Reading a nanobody interface with a Cytophagia glutaredoxin

The target, a glutaredoxin from Cytophagia: MQFHPNEMFLLYNPQSSDGKKTKAMALDICSNINEVDSLNEKFGPTYWKEVITMLGVEPMALLDQSHPDFKSKVGSQTYTMTGWLDVIMHNPQLIKNPIAIFNGKAIICHQPADILKLGTPKSASKVLPHLKREE

The starting nanobody: QVQLVESGGGLVQAGGSLRLSCAASGFSISKALSAWYRQAPGKEREWVAAILRKNGEEKYADSVKGRFTISRDNAKNTVYLQMNSLKPEDTAVYYCYVLDDDDYWGQGTQVTVSA

Backbone model:
Amino acid sequence: MQFHPNEMFLLYNPQSSDGKKTKAMALDICSNINEVDSLNEKFGPTYWKEVITMLGVEPMALLDQSHPDFKSKVGSQTYTMTGWLDVIMHNPQLIKNPIAIFNGKAIICHQPADILKLGTPKSASKVLPHLKREE
Amino acid sequence: QVQLVESGGGLVQAGGSLRLSCAASGFSISKALSAWYRQAPGKEREWVAAILRKNGEEKYADSVKGRFTISRDNAKNTVYLQMNSLKPEDTAVYYCYVLDDDDYWGQGTQVTVSA
Repeated sequence: MQFHPNEMFLLYNPQSSDGKKTKAMALDICSNINEVDSLNEKFGPTYWKEVITMLGVEPMALLDQSHPDFKSKVGSQTYTMTGWLDVIMHNPQLIKNPIAIFNGKAIICHQPADILKLGTPKSASKVLPHLKREE
Repeated sequence: QVQLVESGGGLVQAGGSLRLSCAASGFSISKALSAWYRQAPGKEREWVAAILRKNGEEKYADSVKGRFTISRDNAKNTVYLQMNSLKPEDTAVYYCYVLDDDDYWGQGTQVTVSA
């Protein structure tokens, strides 16, 4: 799988309210979206490793620990990278969504509007000088 | 230069209403995505509502759908959030968000809903 700079990769649940909202907002920043249904994807281990690398997270961070299947399919076991990729490939229902890649950035969206972070040039947020946020 | 001025927060009893305003200058809001977010103590910032820039559609988080309305007045260059049927769980600092070429945040306005 190649991540084209003018195409957004969007892995999401198109049947969910949050998934539909995320796609609508994605279209506001990119007209060319490669849509992938999170429950019907057939990515191999190489593609998932690339996704994890771009996200900059540990493999467990891709998994929804609140899902009913998490304990039985993952539990508290320690896995190698190969083991984690095997868990991910065989349990698509555990994978957090939406996941998006655009402009050389990758994110896991925790809410629909998170997709908009992919449309900003380089800085995340600015408070205007008269409204400056304290850090 | 872009300026965002938020107003309209305050204390209200459950079931009441408030209207938040975000007055913008330095660009036209008709060309920008406008949104409201909120952050309750100890929680992550949560998206509430948005007006999309390309087609002007309004989108809402499920938790506020049917109770809150986002709107804008292009003549006043202002975005509003009308909040009806307020609940204690709506208590938060509410932030105006604007996306044009860059994104910008207001400093926030406190909304407190008492039981």

The site spans two helical regions of the target, around K21 to D28 and P112 to G119, plus nearby loops. The binder meets it with CDR and framework residues. All mutations are in the binder, and numbering is sequential along each chain. Every verdict on binding comes from scoring predicted structures, so neither structures nor outcomes are measured. Each candidate is compared with the parent, the best design so far.

Would L33D likely compromise the binder's hold? Yes, severely. In CDR1, L33 packs against target D28 and L116, and the candidate has no reliable pose. Aspartate probably sacrifices nonpolar contact while bringing like charges together.

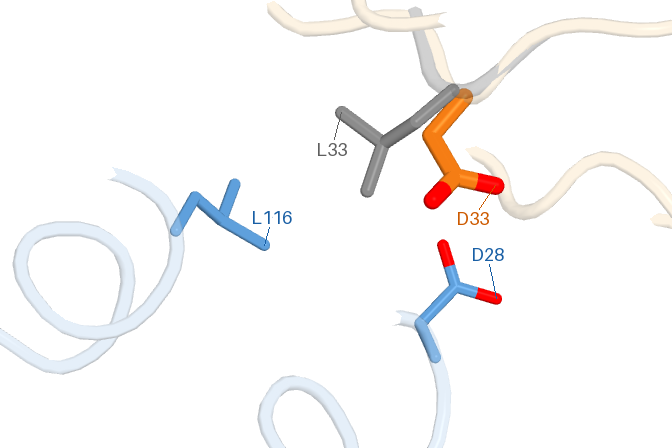
L33D near target D28 and L116, with the old side chain gray, the new one orange and target residues blue. Here and below, any dashes link polar atoms that lie close in one sampled model; the text goes by what most predictions agree on, which may be fewer bonds.

Does K54Y weaken or strengthen the predicted grip? It weakens it greatly. K54, in CDR2, hydrogen-bonds to the target's L27 backbone and to D28. Tyrosine yields no dependable pose, perhaps because a neutral ring suits this acidic spot less than a flexible cation.

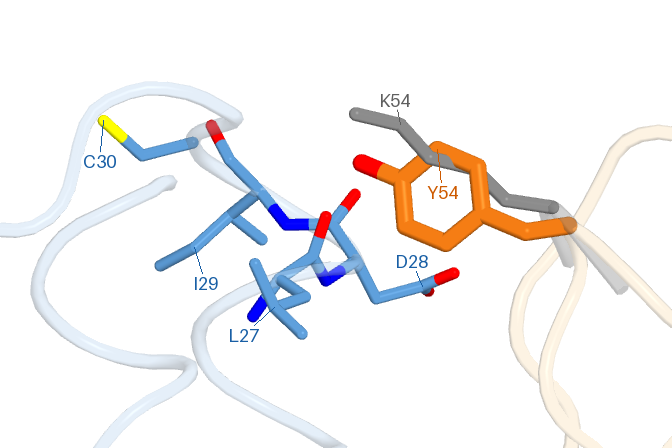
K54Y beside target L27, D28, I29 and C30.

Would R53E/K54S be expected to raise or lower binding? Lower it, sharply. R53, also in CDR2, forms a salt bridge and hydrogen bonds with target D28. The pair replaces two positive charges with a negative one beside that acid, which may explain why no convincing pose emerges.

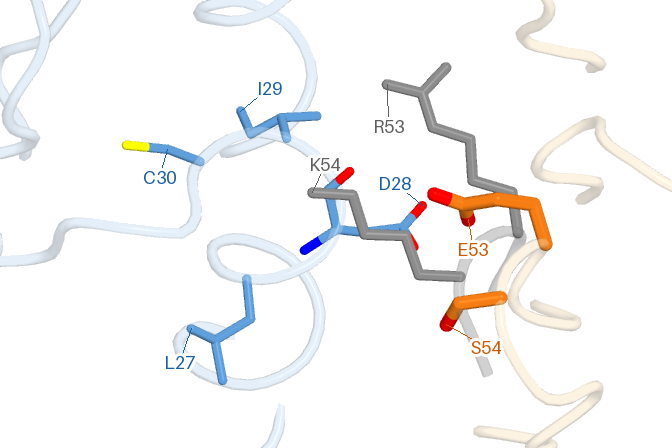
R53E/K54S beside target L27 to C30.

Would you expect R53H/D103G to help engagement? No, it should hinder it badly, and the pose becomes uncertain. Histidine is shorter than arginine and mostly neutral, a doubtful partner for target D28. Glycine removes the CDR3 side chain resting on target T120. Either could be responsible.

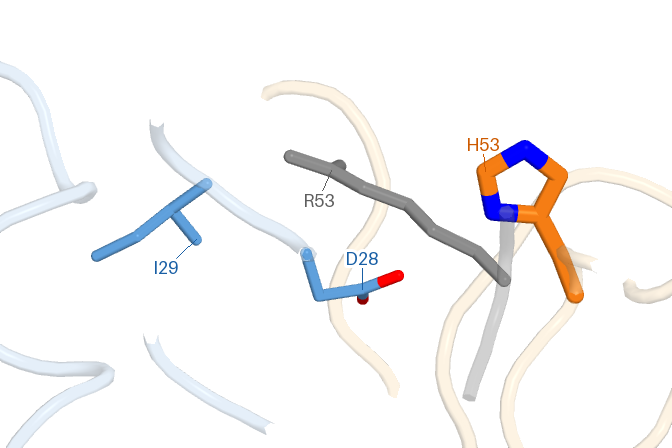
R53H near target D28 and I29.

Is Y97L/D102W likely to compromise the hold? Yes, heavily. These CDR3 residues only graze target L116 and P121, respectively. Such faint contacts do not explain the loss of a credible pose.

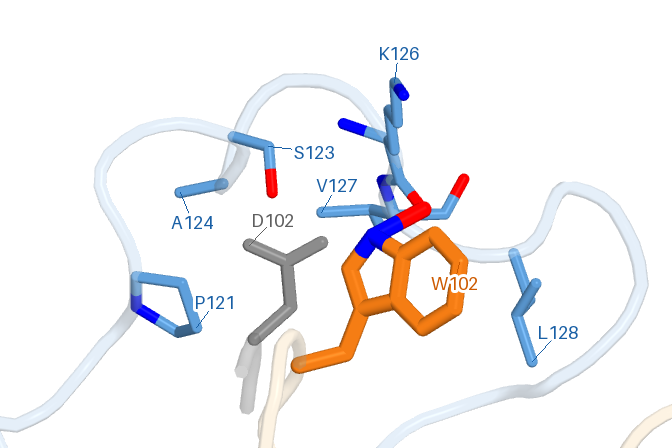
D102W near target P121, K126 and L128.

What does L52Y/Y97F do to the modelled grip? It weakens it drastically, leaving no settled pose. L52 in CDR2 nestles against target A24, M25 and D28, where tyrosine may be too bulky. Y97F removes only a hydroxyl, but its effect cannot be separated.

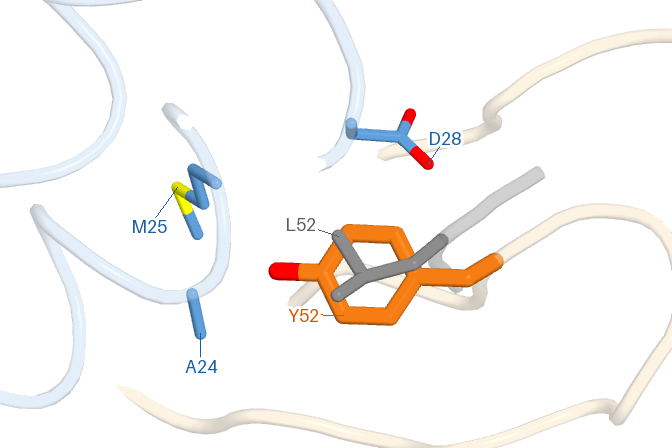
L52Y beside target A24, M25 and D28.

Should L99F raise or lower predicted binding? Lower it, by a wide margin. L99 in CDR3 lies against target L116, and phenylalanine gives no trustworthy pose. Both are hydrophobic, so shape seems to matter here.

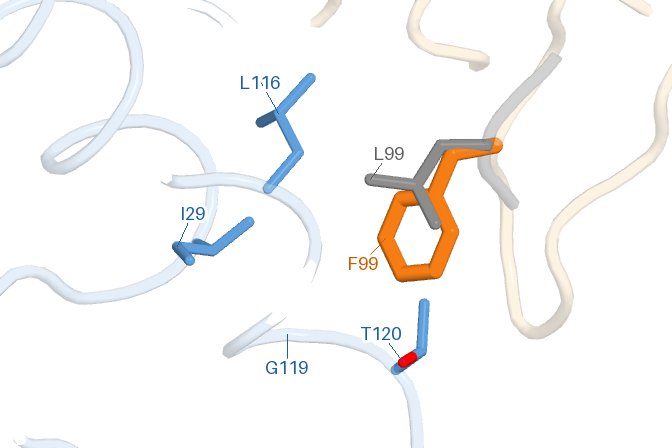
L99F near target I29, L116, G119 and T120.

Would L99F/D103E help the binder engage? No, it should be a major hindrance. Again the pose is unresolved. Since L99F does this alone, we learn little about lengthening the acid beside target T120.

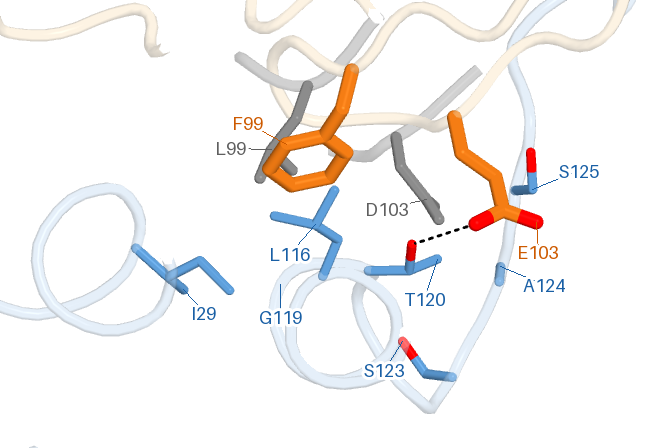
L99F/D103E near target L116, G119, T120 and S125.

Would K54R/E58P likely loosen the hold? Yes, greatly, with no reliable pose left. Arginine preserves the positive charge near target D28. E58 in CDR2 has no lasting target contact, but proline restricts the backbone and could distort this region.

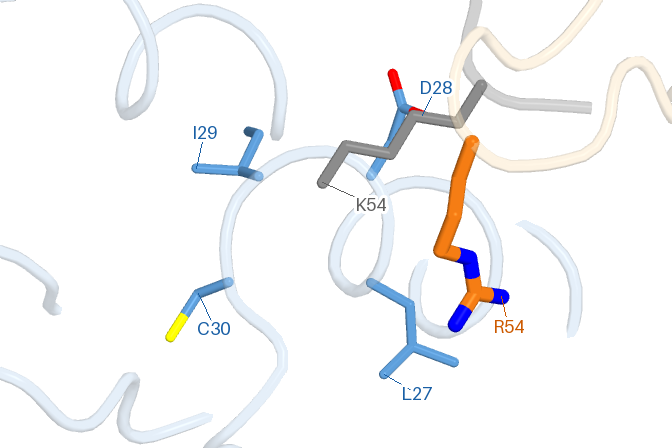
K54R beside target L27 to C30.

Does L52Q/K59R weaken or strengthen the computed grip? It weakens it severely. L52 and its CDR2 companion K59 both lean on target M25, and the candidate cannot be placed with confidence. Polar glutamine may suit that greasy surface poorly, though arginine could contribute.

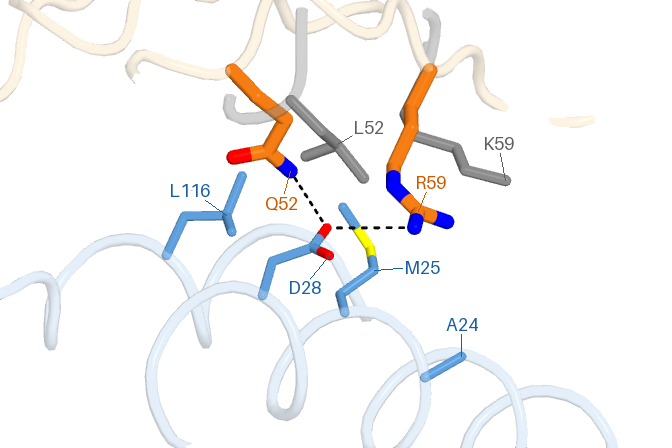
L52Q/K59R near target A24, M25, D28 and L116.

Would D101R/D103E be expected to raise or lower binding? Raise it, most likely, and this candidate becomes the parent. The pose shifts, yet CDR3 position 101 still only brushes target P121, and position 103 still rests on target T120. These contacts do not explain the gain, and neither mutation can be credited alone.

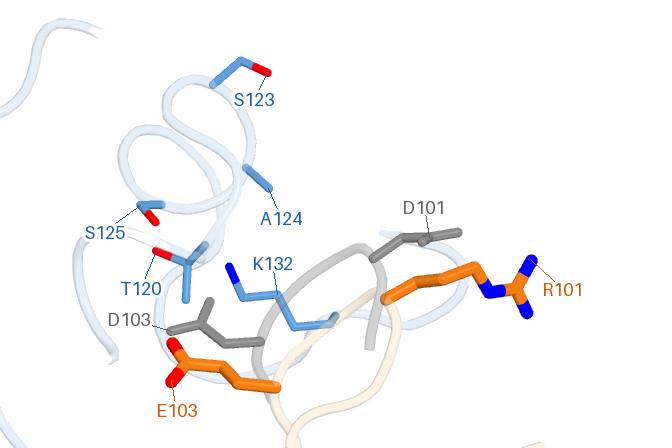
D101R/D103E near target T120, S125 and K132.

Would you expect K54R to help this parent engage? Yes, it should, and it is carried forward. Lysine hydrogen-bonds to the target's L27 backbone. Arginine instead reaches the target's A24 backbone, packs on L27 and forms a salt bridge with D28, while keeping its own backbone bond to D28. Its broad, charged tip plausibly serves several partners at once. This casts suspicion on proline in K54R/E58P, although the parent there differs.

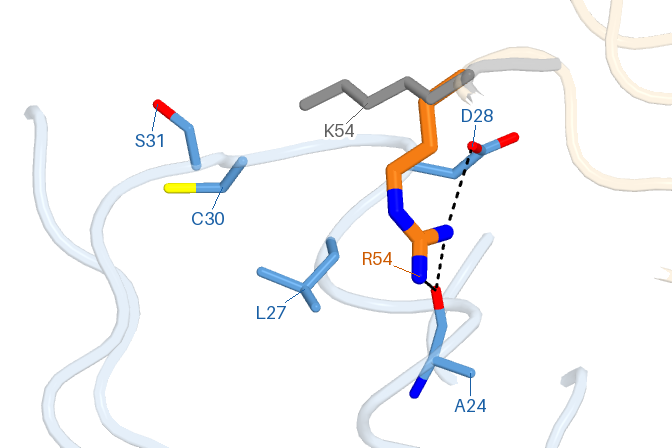
K54R near target A24, L27, D28, C30 and S31.

Is Y97W likely to compromise the hold? Yes, profoundly. Y97 has only a glancing contact with target L116, yet tryptophan leaves no convincing pose. The contacts offer no explanation, but a lightly engaged position evidently need not be free to change.

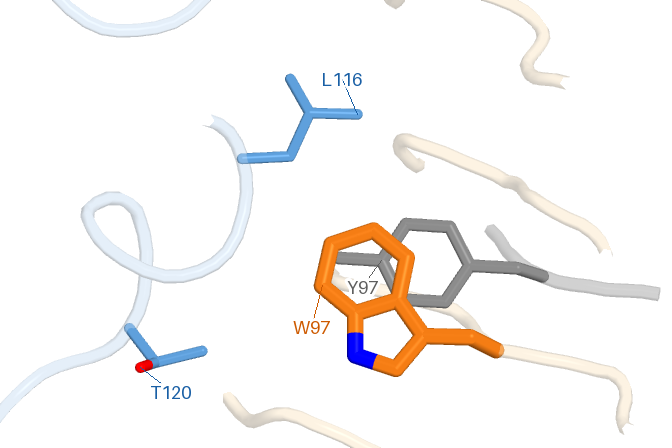
Y97W near target L116 and T120.

Does R53K/K59M weaken or strengthen the predicted grip? It strengthens it, giving a new parent. Where K59 touches only target M25, methionine spreads across target K21, A24 and M25. K53 loses arginine's salt bridge and retains just a backbone hydrogen bond to target D28. The binder's W47 also stops packing on target Q111, and its D62 loses a hydrogen bond to target S17. Broader nonpolar packing may outweigh these losses, though neither mutation is tested alone.

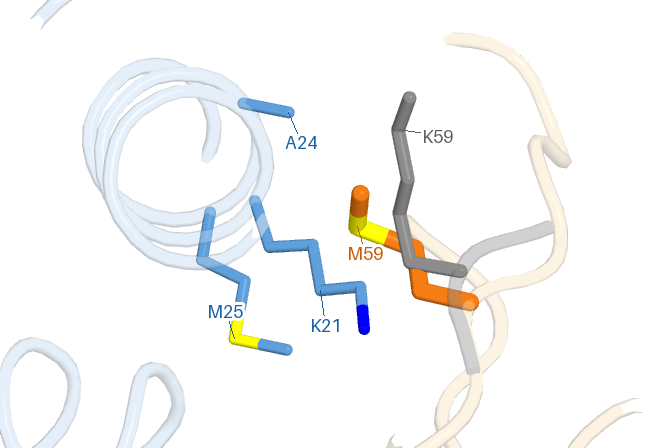
K59M beside target K21, A24 and M25.

Should L33K/M59Y raise or lower modelled binding? Lower it, steeply. K33 keeps leucine's contacts and adds a salt bridge to target D28, while Y59 loses touch with target K21. The pose shifts. The binder's Y37 trades target A113 for Q111 and D114, and its W47 regains Q111, but L52 leaves target A24 and K53 loses its bond to target D28. The new contacts apparently fail to repay the disturbed fit.

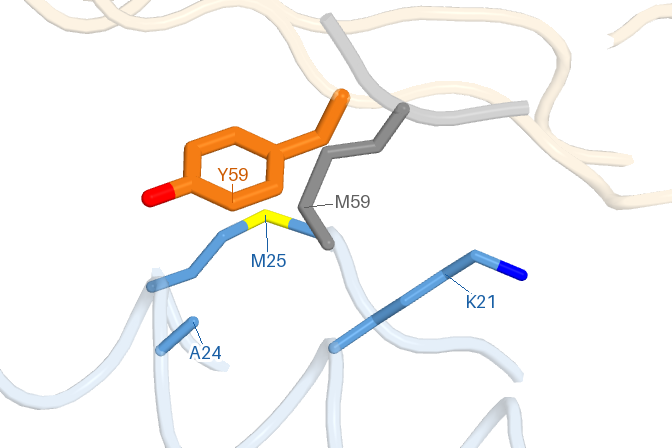
M59Y beside target K21, A24 and M25.

Would R54N/L99Y be expected to help engagement? No, it should hinder it. N54 hydrogen-bonds to target D28 and the L27 backbone, but gives up arginine's bond to target A24 and its packing on L27. Y99 leaves target L116 to pack against and hydrogen-bond with target G119. The binder's Y97 settles onto L116, while its L52 loses D28. Added hydrogen bonds seem a poor exchange for the original packing.

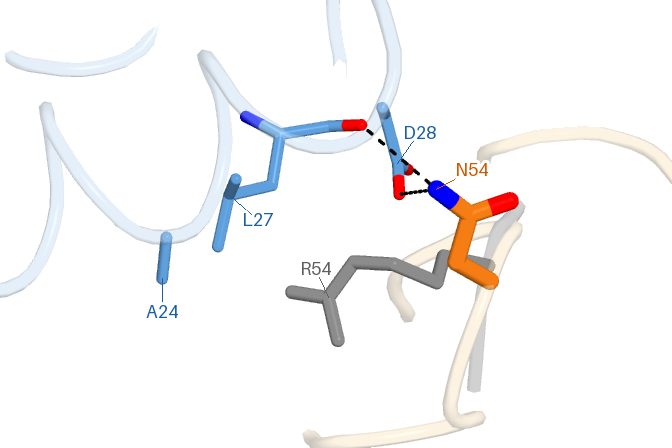
R54N beside target A24, L27 and D28.

Would L33M/L99V likely compromise the hold? Yes, it probably loosens. M33 keeps target L116 but loses D28, and the shorter V99 drops L116 and merely skims target T120. Both remain nonpolar, so poorer fit is the likely cause.

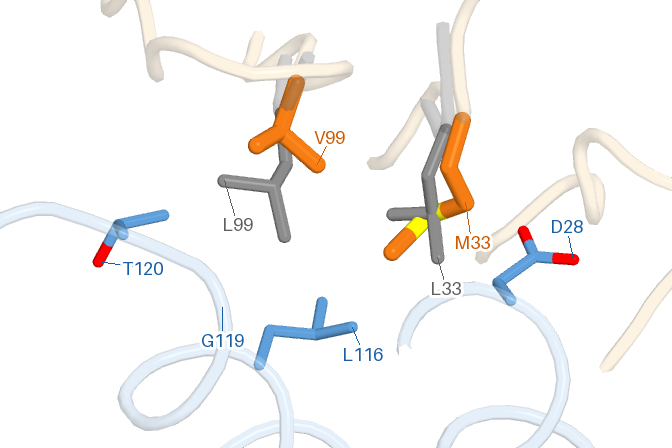
L33M/L99V near target D28, L116, G119 and T120.

Does L99P weaken or strengthen the computed grip? It weakens it. Proline still packs on target L116, now joined by the binder's Y97. In the framework, however, Y37 loses target A113 and R45 loses its backbone bond to target Q111. A constrained CDR3 may alter how the whole binder sits.

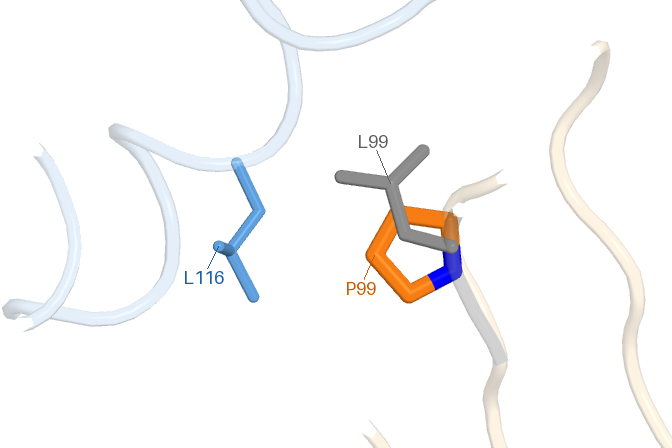
L99P beside target L116.

The best design carries R53K/K54R/K59M/D101R/D103E. It has a confidently modelled interface and is predicted to bind far better than the start.

Its sequence: QVQLVESGGGLVQAGGSLRLSCAASGFSISKALSAWYRQAPGKEREWVAAILKRNGEEMYADSVKGRFTISRDNAKNTVYLQMNSLKPEDTAVYYCYVLDRDEYWGQGTQVTVSA

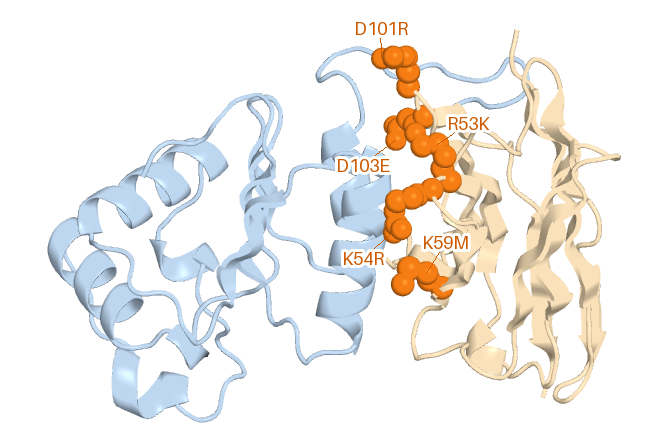
The final complex, with the target pale blue, the binder pale orange and side chains that differ from the start as orange spheres.

For this target, the predictions favor nonpolar side chains of the right shape. Binder L52 and M59 cover the helix around target A24 and M25, while L33 and L99 meet target L116. Near target D28, they favor arginine at binder position 54, with lysine accepted at 53 alongside M59. In CDR3, R101 and E103 are favored as a pair, with E103 on target T120.

The framework, never mutated here, carries much of the remaining modelled interface. Binder W47 spans target K21, M25, P112 and A113, Y37 rests on target A113, and R45 bonds to target Q111. Binder Y60 and D62 hold target K21, while W105 and Q107 reach target L131 and H130.

The predictions argue against aspartate at binder position 33, tyrosine at 54, tryptophan at 97, and phenylalanine or proline at 99. With less certainty, because the mutations come in pairs, they also discourage replacing L52, putting lysine or methionine at 33, removing the positive charge at 53, and placing proline at 58. Extra salt bridges or hydrogen bonds are not favored when they come at the expense of the existing fit.